# Minibinder mutations against a Priestia enzyme IIA component

The target is the glucose-specific phosphotransferase enzyme IIA component from Priestia.

Target sequence: MVSFYALPHAKEIYAPIEGVIDSIFPTKHAFTMKTDSGISILVHIGTDTVQLEGIPFELSANEGDHVKSGDLLGTADFEYIKDKGKGIEVYVVFPELDDSKELTLTKRDRVSSQDIIGTI

Starting binder sequence: SKPDRKLRIIFAFLLELVRYVEKFTIKELKEKLKIAKEFREIAKDIYENISPKKTALRALAMIFTEILGFWIKRIKELIKEKKKKNN

All structures and binding outcomes here are computed predictions, not measurements.

## 1. p.Ala56Asn

The mutation p.Ala56Asn changes a residue on binder helix 3 that only grazes target Ser3. It is predicted to stabilize the complex greatly, and the variant becomes the incumbent, the design on which further mutations are made. Asn56 rests against target Ser3 and Phe94 and hydrogen-bonds to the latter's backbone. The pose shifts, and binder Lys54 gains a salt bridge to target Asp99. The amide probably supplies an anchor that a methyl group cannot.

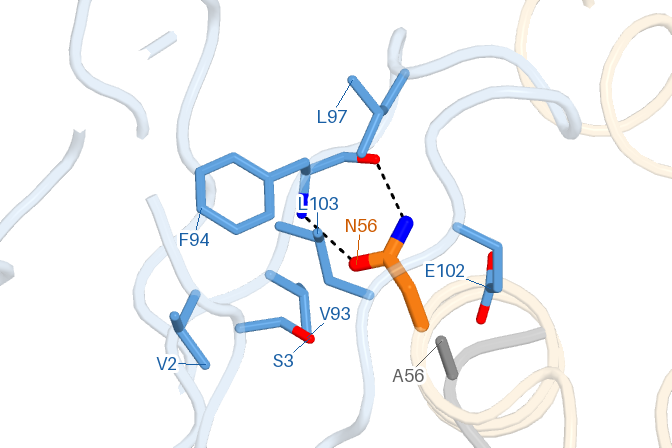
Binder p.Ala56Asn, old side chain gray and new orange, with target residues including Ser3, Phe94 and Leu97 in blue. Only one of the repeated predictions is pictured each time, with dashes for its possible hydrogen bonds; the text goes by what most predictions agree on, which may be fewer bonds.

## 2. p.Val18Ile

On helix 1, p.Val18Ile enlarges a side chain lying against target Phe25. The complex is predicted to be strongly destabilized. Ile18 also reaches target Ser23, but the binder loses contacts with target Glu96 and Asp99. In this background, the extra bulk may disturb the fit elsewhere.

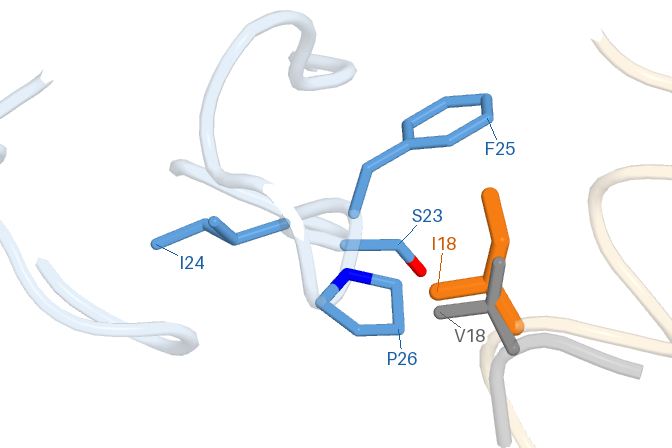
Binder p.Val18Ile beside target Ser23 and Phe25.

## 3. p.Ile67Phe and p.Trp71Phe

These helix 3 mutations replace Ile67, which meets target Phe25, and Trp71, which meets target Pro26. Together they are predicted to destabilize the complex greatly. Phe67 adds target His29 and His44, Phe71 only brushes target Phe25, and the pose moves. Either crowding at 67 or the smaller ring at 71 could be responsible.

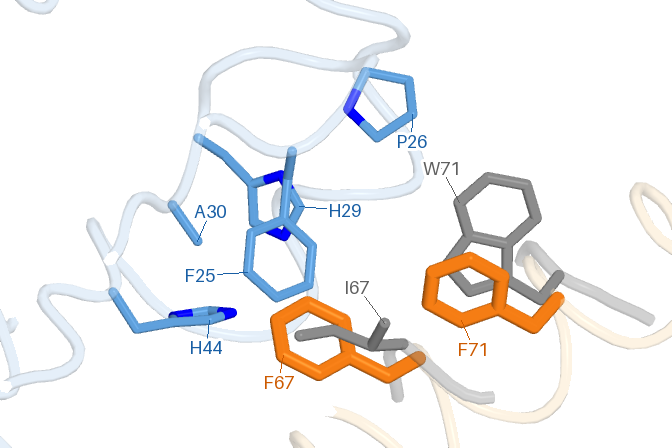
Binder p.Ile67Phe and p.Trp71Phe with target Phe25, Pro26, His29 and His44.

## 4. p.Arg8Phe, p.Ile67Gln and p.Phe70Leu

Binder Arg8, on helix 1, touches target Glu96, while Ile67 and Phe70 cover target Phe25, Thr27 and Val50. Replacing all three is predicted to destabilize the complex severely. No reliable pose emerges, so contacts cannot explain the result, though reduced hydrophobic cover from helix 3 is plausible.

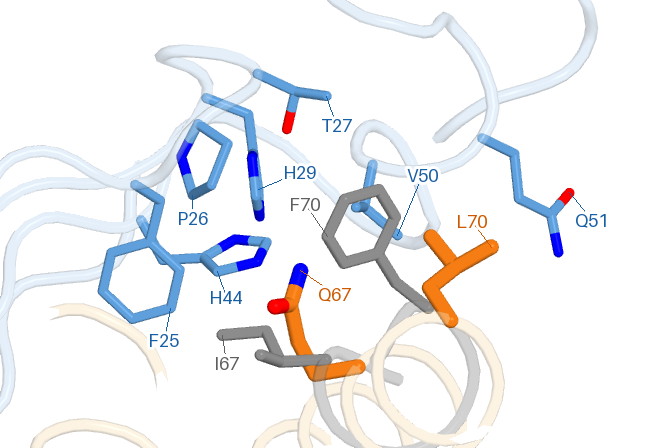
Binder p.Ile67Gln and p.Phe70Leu with target Phe25, Thr27 and Val50.

## 5. p.Asp4Arg, p.Asn56Leu and p.Ala59Trp

Binder Asp4 (helix 1) and Asn56 hydrogen-bond to the target backbone at Asp99 and Phe94, respectively, and Ala59 (helix 3) skims target Tyr91 and Val93. A large destabilization is predicted. The binder cannot be placed with confidence; leucine's lack of an amide and tryptophan's bulk are both possible causes.

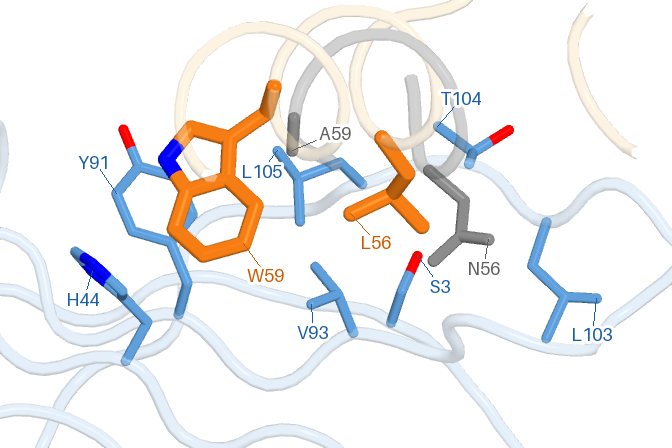
Binder p.Asn56Leu and p.Ala59Trp, laid onto the earlier design's pose, near target Ser3, Tyr91 and Val93.

## 6. p.Ile63Trp

Ile63, on binder helix 3, sits against target His44, Tyr91 and Val93. On its own, p.Ile63Trp is predicted to destabilize the complex greatly. There is no dependable pose to inspect, but the indole is probably too large for this site.

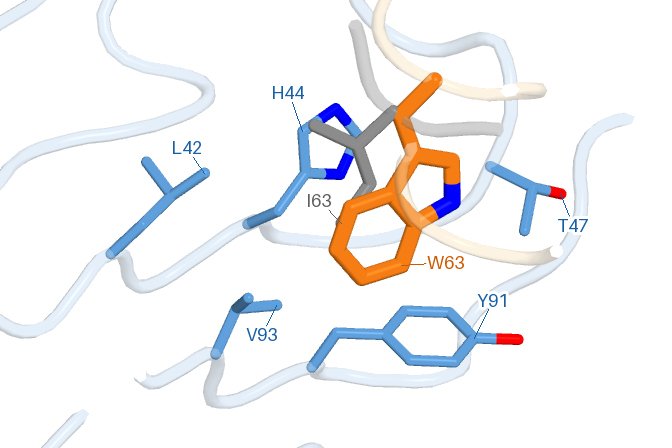
Binder p.Ile63Trp among target Leu42, His44, Tyr91 and Val93.

## 7. p.Thr55Tyr and p.Leu57Gly

At the start of binder helix 3, Thr55 has no persistent partner, and Leu57 lightly touches target Leu97 and Asp99. The two mutations are predicted to destabilize the complex. Neither new residue holds a contact, and binder Asn56 loses its hydrogen bond to target Phe94. Flexible glycine may loosen this turn of helix.

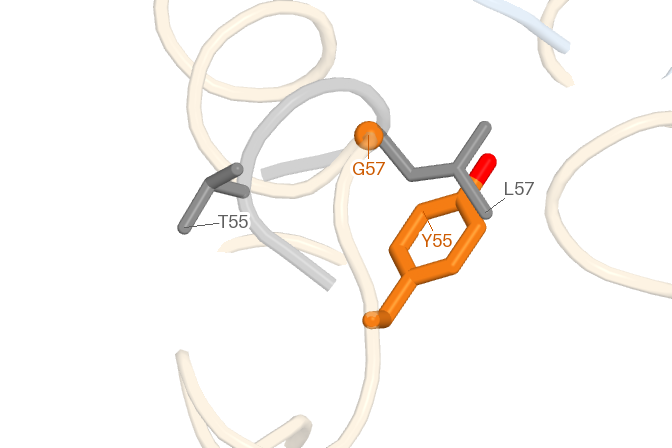
Binder p.Thr55Tyr and p.Leu57Gly, with the old binder laid onto the new pose and no target residue close enough to draw.

## 8. p.Phe64Tyr and p.Phe70Trp

On binder helix 3, Phe64 grazes target Leu42 and Pro95, and Phe70 lies against target Thr27 and Val50. This pair is predicted to stabilize the complex and joins the incumbent. Tyr64 keeps the same light contacts, whereas Trp70 adds target Pro26 and a hydrogen bond to target Glu53. The indole's broader face and NH donor may explain the gain, although neither mutation is tested alone.

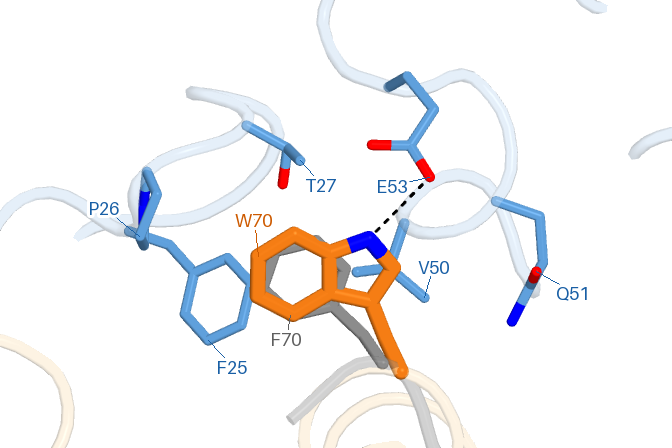
Binder p.Phe70Trp with target Pro26, Thr27, Val50 and Glu53.

## 9. p.Asp4Ala, p.Leu14Ile and p.Val18Ile

On binder helix 1, Asp4 touches the like-charged target Asp98, Leu14 has no lasting contact, and Val18 meets target Phe25. The combination is predicted to stabilize the complex, and all three mutations are carried forward. Ala4 still touches target Asp98, which gains a hydrogen bond from binder Ser1, and both isoleucines contact target Phe25. Relieved repulsion and added packing may offset or remove the cost of p.Val18Ile seen in trial 2.

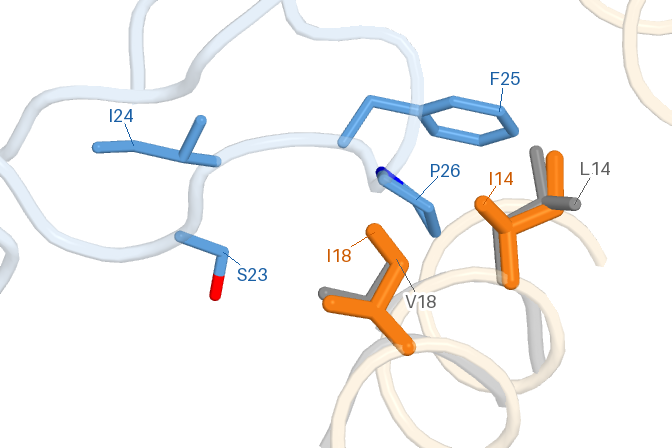
Binder p.Val18Ile and p.Leu14Ile near target Ser23 and Phe25.

## 10. p.Ala59Leu and p.Lys73His

Binder Ala59 skims target Tyr91 and Val93, and Lys73, further along helix 3, hydrogen-bonds to target Gln51. Predicted stability is essentially unchanged by these mutations, so the incumbent stays. Leu59 packs more fully against both partners, while His73 loses the hydrogen bond. The effects may cancel, or both may be small.

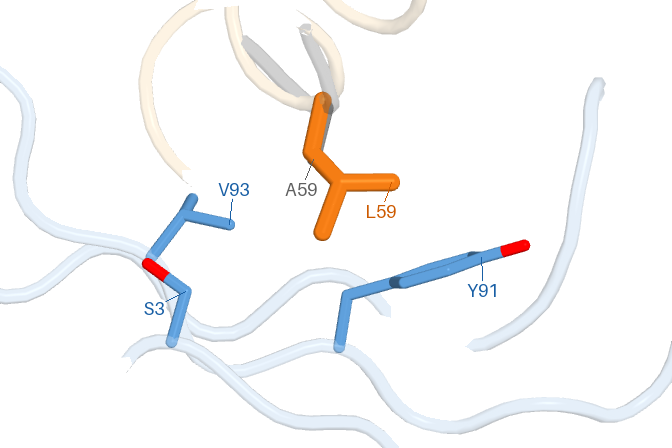
Binder p.Ala59Leu beside target Ser3, Tyr91 and Val93.

## 11. p.Ile18Tyr

This mutation puts an aromatic ring where binder Ile18 meets target Phe25. It is predicted to destabilize the complex. Tyr18 additionally reaches target Pro26, but binder Trp70 and Trp71 both lose that proline, suggesting that the ring competes for an occupied surface.

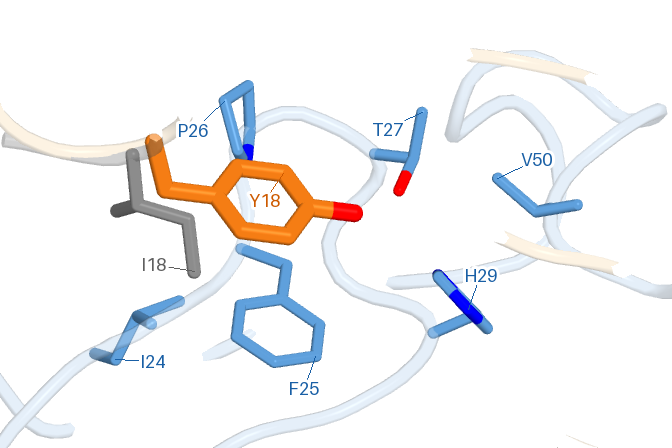
Binder p.Ile18Tyr with target Phe25 and Pro26.

## 12. p.Leu15Tyr, p.Leu60Ala and p.Trp70Tyr

Binder Leu15 (helix 1) brushes target Ser23 and Thr32, Leu60 (helix 3) covers target Val93 to Pro95, and Trp70 engages target Pro26, Thr27, Val50 and Glu53. The trio is predicted to destabilize the complex sharply. Tyr15 hydrogen-bonds to target Asp22, but Ala60 trades its patch for target Met1, and Tyr70 loses target Pro26 and Glu53. Lost hydrophobic packing probably outweighs the new bond.

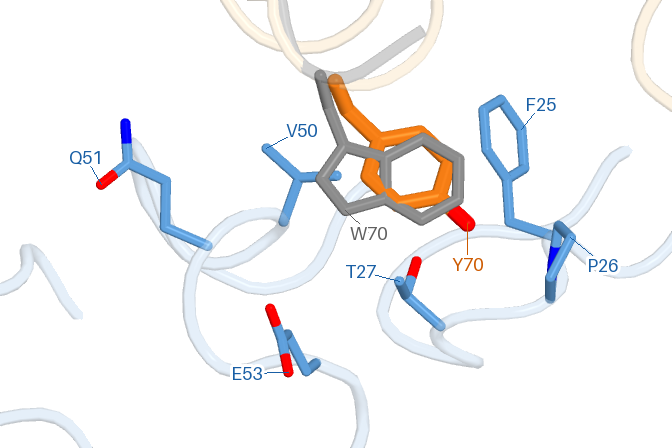
Binder p.Trp70Tyr with target Pro26, Thr27, Val50 and Glu53.

## 13. p.Met62Ile and p.Tyr64Val

On binder helix 3, Met62 rests on target Tyr91, and Tyr64 grazes target Leu42 and Pro95. With both replaced, the complex is predicted to be destabilized. Neither new side chain keeps a stable contact. Both are beta-branched and have less reach, which may cost packing and helix stability.

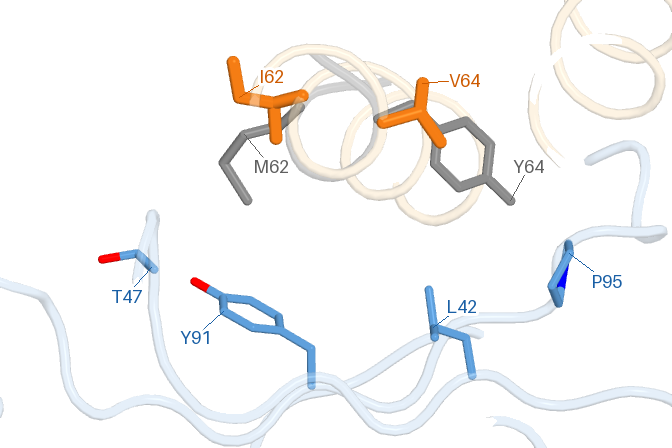
Binder p.Met62Ile and p.Tyr64Val near target Leu42, Tyr91 and Pro95.

## 14. p.Ile18Lys, p.Leu57Asp and p.Ile67Trp

Binder Ile18 touches target Phe25, Leu57 lies along target Asp98 and Asp99, and Ile67 meets target Phe25 and His29. These mutations are predicted to destabilize the complex. Lys18 forms a salt bridge with target Glu63 and Trp67 hydrogen-bonds to target His29 and His44, but Asp57 disengages and neighbouring hydrogen bonds disappear. Repulsion from the target's acidic loop may outweigh the gains.

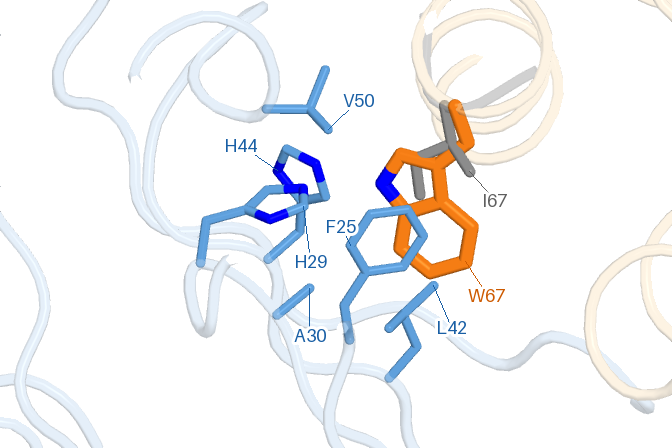
Binder p.Ile67Trp among target Phe25, His29, Leu42 and His44.

## 15. p.Arg8Ile, p.Phe11Leu and p.Lys54Glu

Binder Arg8 meets target Glu96, Phe11 (helix 1) covers target Thr32, Pro95 and Glu96, and the binder's loop residue Lys54 touches target Asp99. The prediction is a strongly destabilized complex. Ile8 and Leu11 reach only target Pro95, the former faintly, and Glu54 has no consistent partner. Smaller side chains and another negative charge near the acidic loop could both contribute.

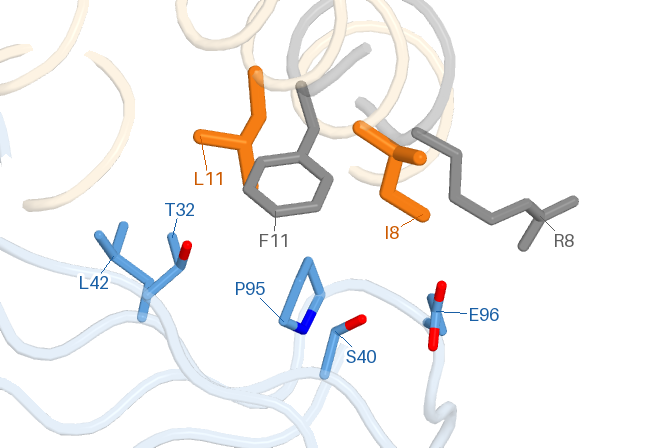
Binder p.Phe11Leu and p.Arg8Ile with target Thr32, Pro95 and Glu96.

## 16. p.Ser1Leu, p.Met62Tyr and p.Glu66His

The binder's N-terminal Ser1 hydrogen-bonds to target Asp98, Met62 touches target Tyr91, and Glu66 (helix 3) hydrogen-bonds to the backbone of target Asp48. Changing all three is predicted to destabilize the complex. His66 hydrogen-bonds to target Asp48, which Tyr62 only grazes, and Leu1 loses contact. Binder backbone bonds to target Asp99 also vanish, so a looser hold on that loop is a plausible cause.

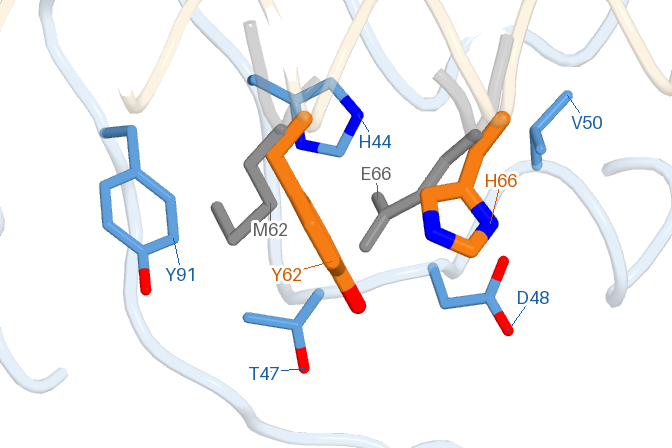
Binder p.Glu66His and p.Met62Tyr near target Asp48 and Tyr91.

## 17. p.Lys54Leu and p.Glu66His

Binder Lys54 touches target Asp99, and Glu66 bonds to the backbone of the like-charged target Asp48. This pair is predicted to leave stability about the same and is not kept. Leu54 contacts target Asp99 and Ser100, while His66 touches target Asp48 without a hydrogen bond. Neither original charge appears essential.

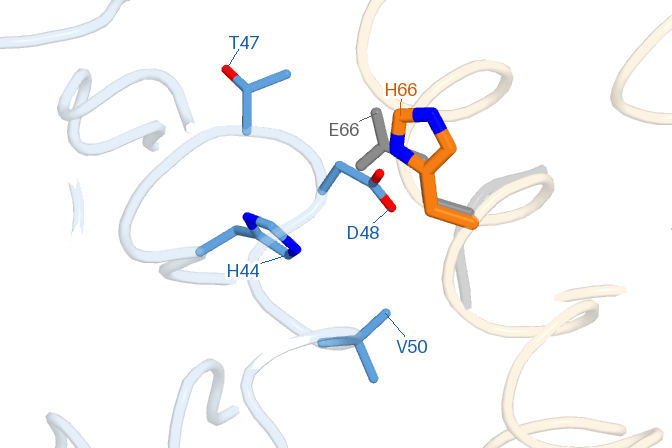
Binder p.Glu66His beside target Thr47 and Asp48.

## 18. p.Asn56Phe

In the incumbent, Asn56 hydrogen-bonds to the backbones of target Phe94 and Leu97 and, through its own backbone, to target Asp99. Phenylalanine here is predicted to destabilize the complex. The ring lies against target Ser3, Phe4 and Val93, but this packing apparently cannot replace the lost hydrogen bonds.

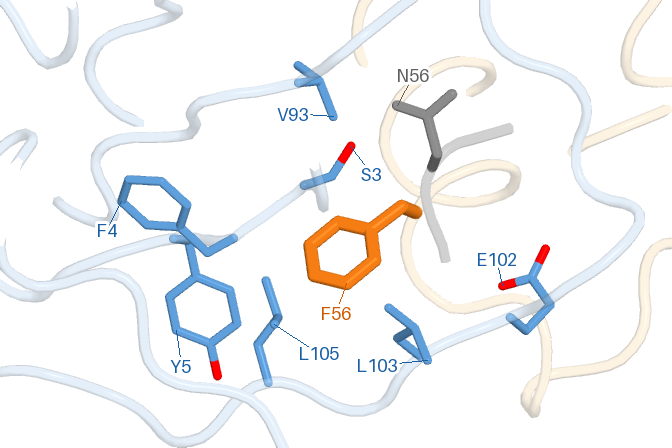
Binder p.Asn56Phe with target Ser3, Phe4 and Val93.

## 19. p.Arg8Met and p.Phe11Ile

Binder Arg8 and Phe11 share target Glu96, and Phe11 also covers target Thr32 and Pro95. The mutations are predicted to destabilize the complex. Met8 retains its partner, whereas Ile11 merely skims target Pro95. Losing the aromatic ring is the likelier cause, though it is not isolated.

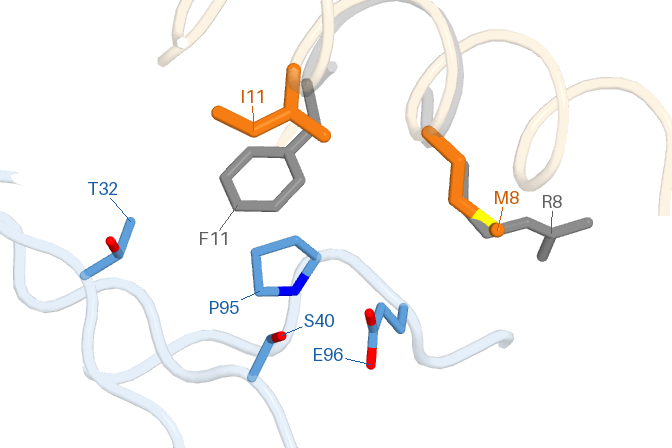
Binder p.Phe11Ile and p.Arg8Met with target Thr32, Pro95 and Glu96.

## The resulting design

The best design overall is the incumbent from trial 9, carrying p.Asp4Ala, p.Leu14Ile, p.Val18Ile, p.Ala56Asn, p.Phe64Tyr and p.Phe70Trp. Its interface is modelled with confidence, and its complex is predicted to be far more stable than that of the starting binder.

Final binder sequence: SKPARKLRIIFAFILELIRYVEKFTIKELKEKLKIAKEFREIAKDIYENISPKKTNLRALAMIYTEILGWWIKRIKELIKEKKKKNN

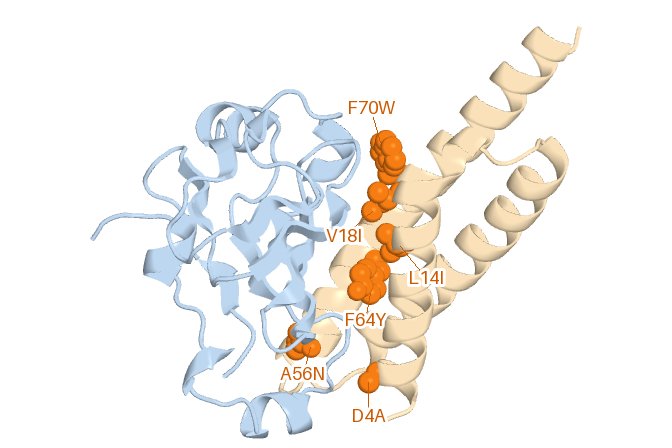
The whole final complex, target pale blue and binder pale orange, with side chains that differ from the start as orange spheres.

## What this target wants from a binder

The predictions favor a hydrogen-bonded hold on the target loop from Phe94 to Asp99. Asparagine at binder position 56 is the best-supported choice, accompanied by Ser1 and the backbone of residues 55 to 57. Acidic side chains at binder positions 4, 54 and 57 appear unfavorable, although that evidence comes from combined mutations.

They also favor hydrophobic side chains of fitting size: binder Phe11 and Leu60 around target Pro95, Met62 on target Tyr91, Ile63 against target Leu42 and His44, and aliphatic residues at 14, 18 and 67 around target Phe25. Binder Trp70 and Trp71 share target Pro26, with Trp70 also bonding to target Glu53.

The modelled outcomes argue against aromatic residues at binder positions 18, 56 and 63, and less directly at 67, and against shrinking 11 or 60. Extra contacts at one site tend not to improve predicted binding when they come with a looser hold on the target's acidic loop.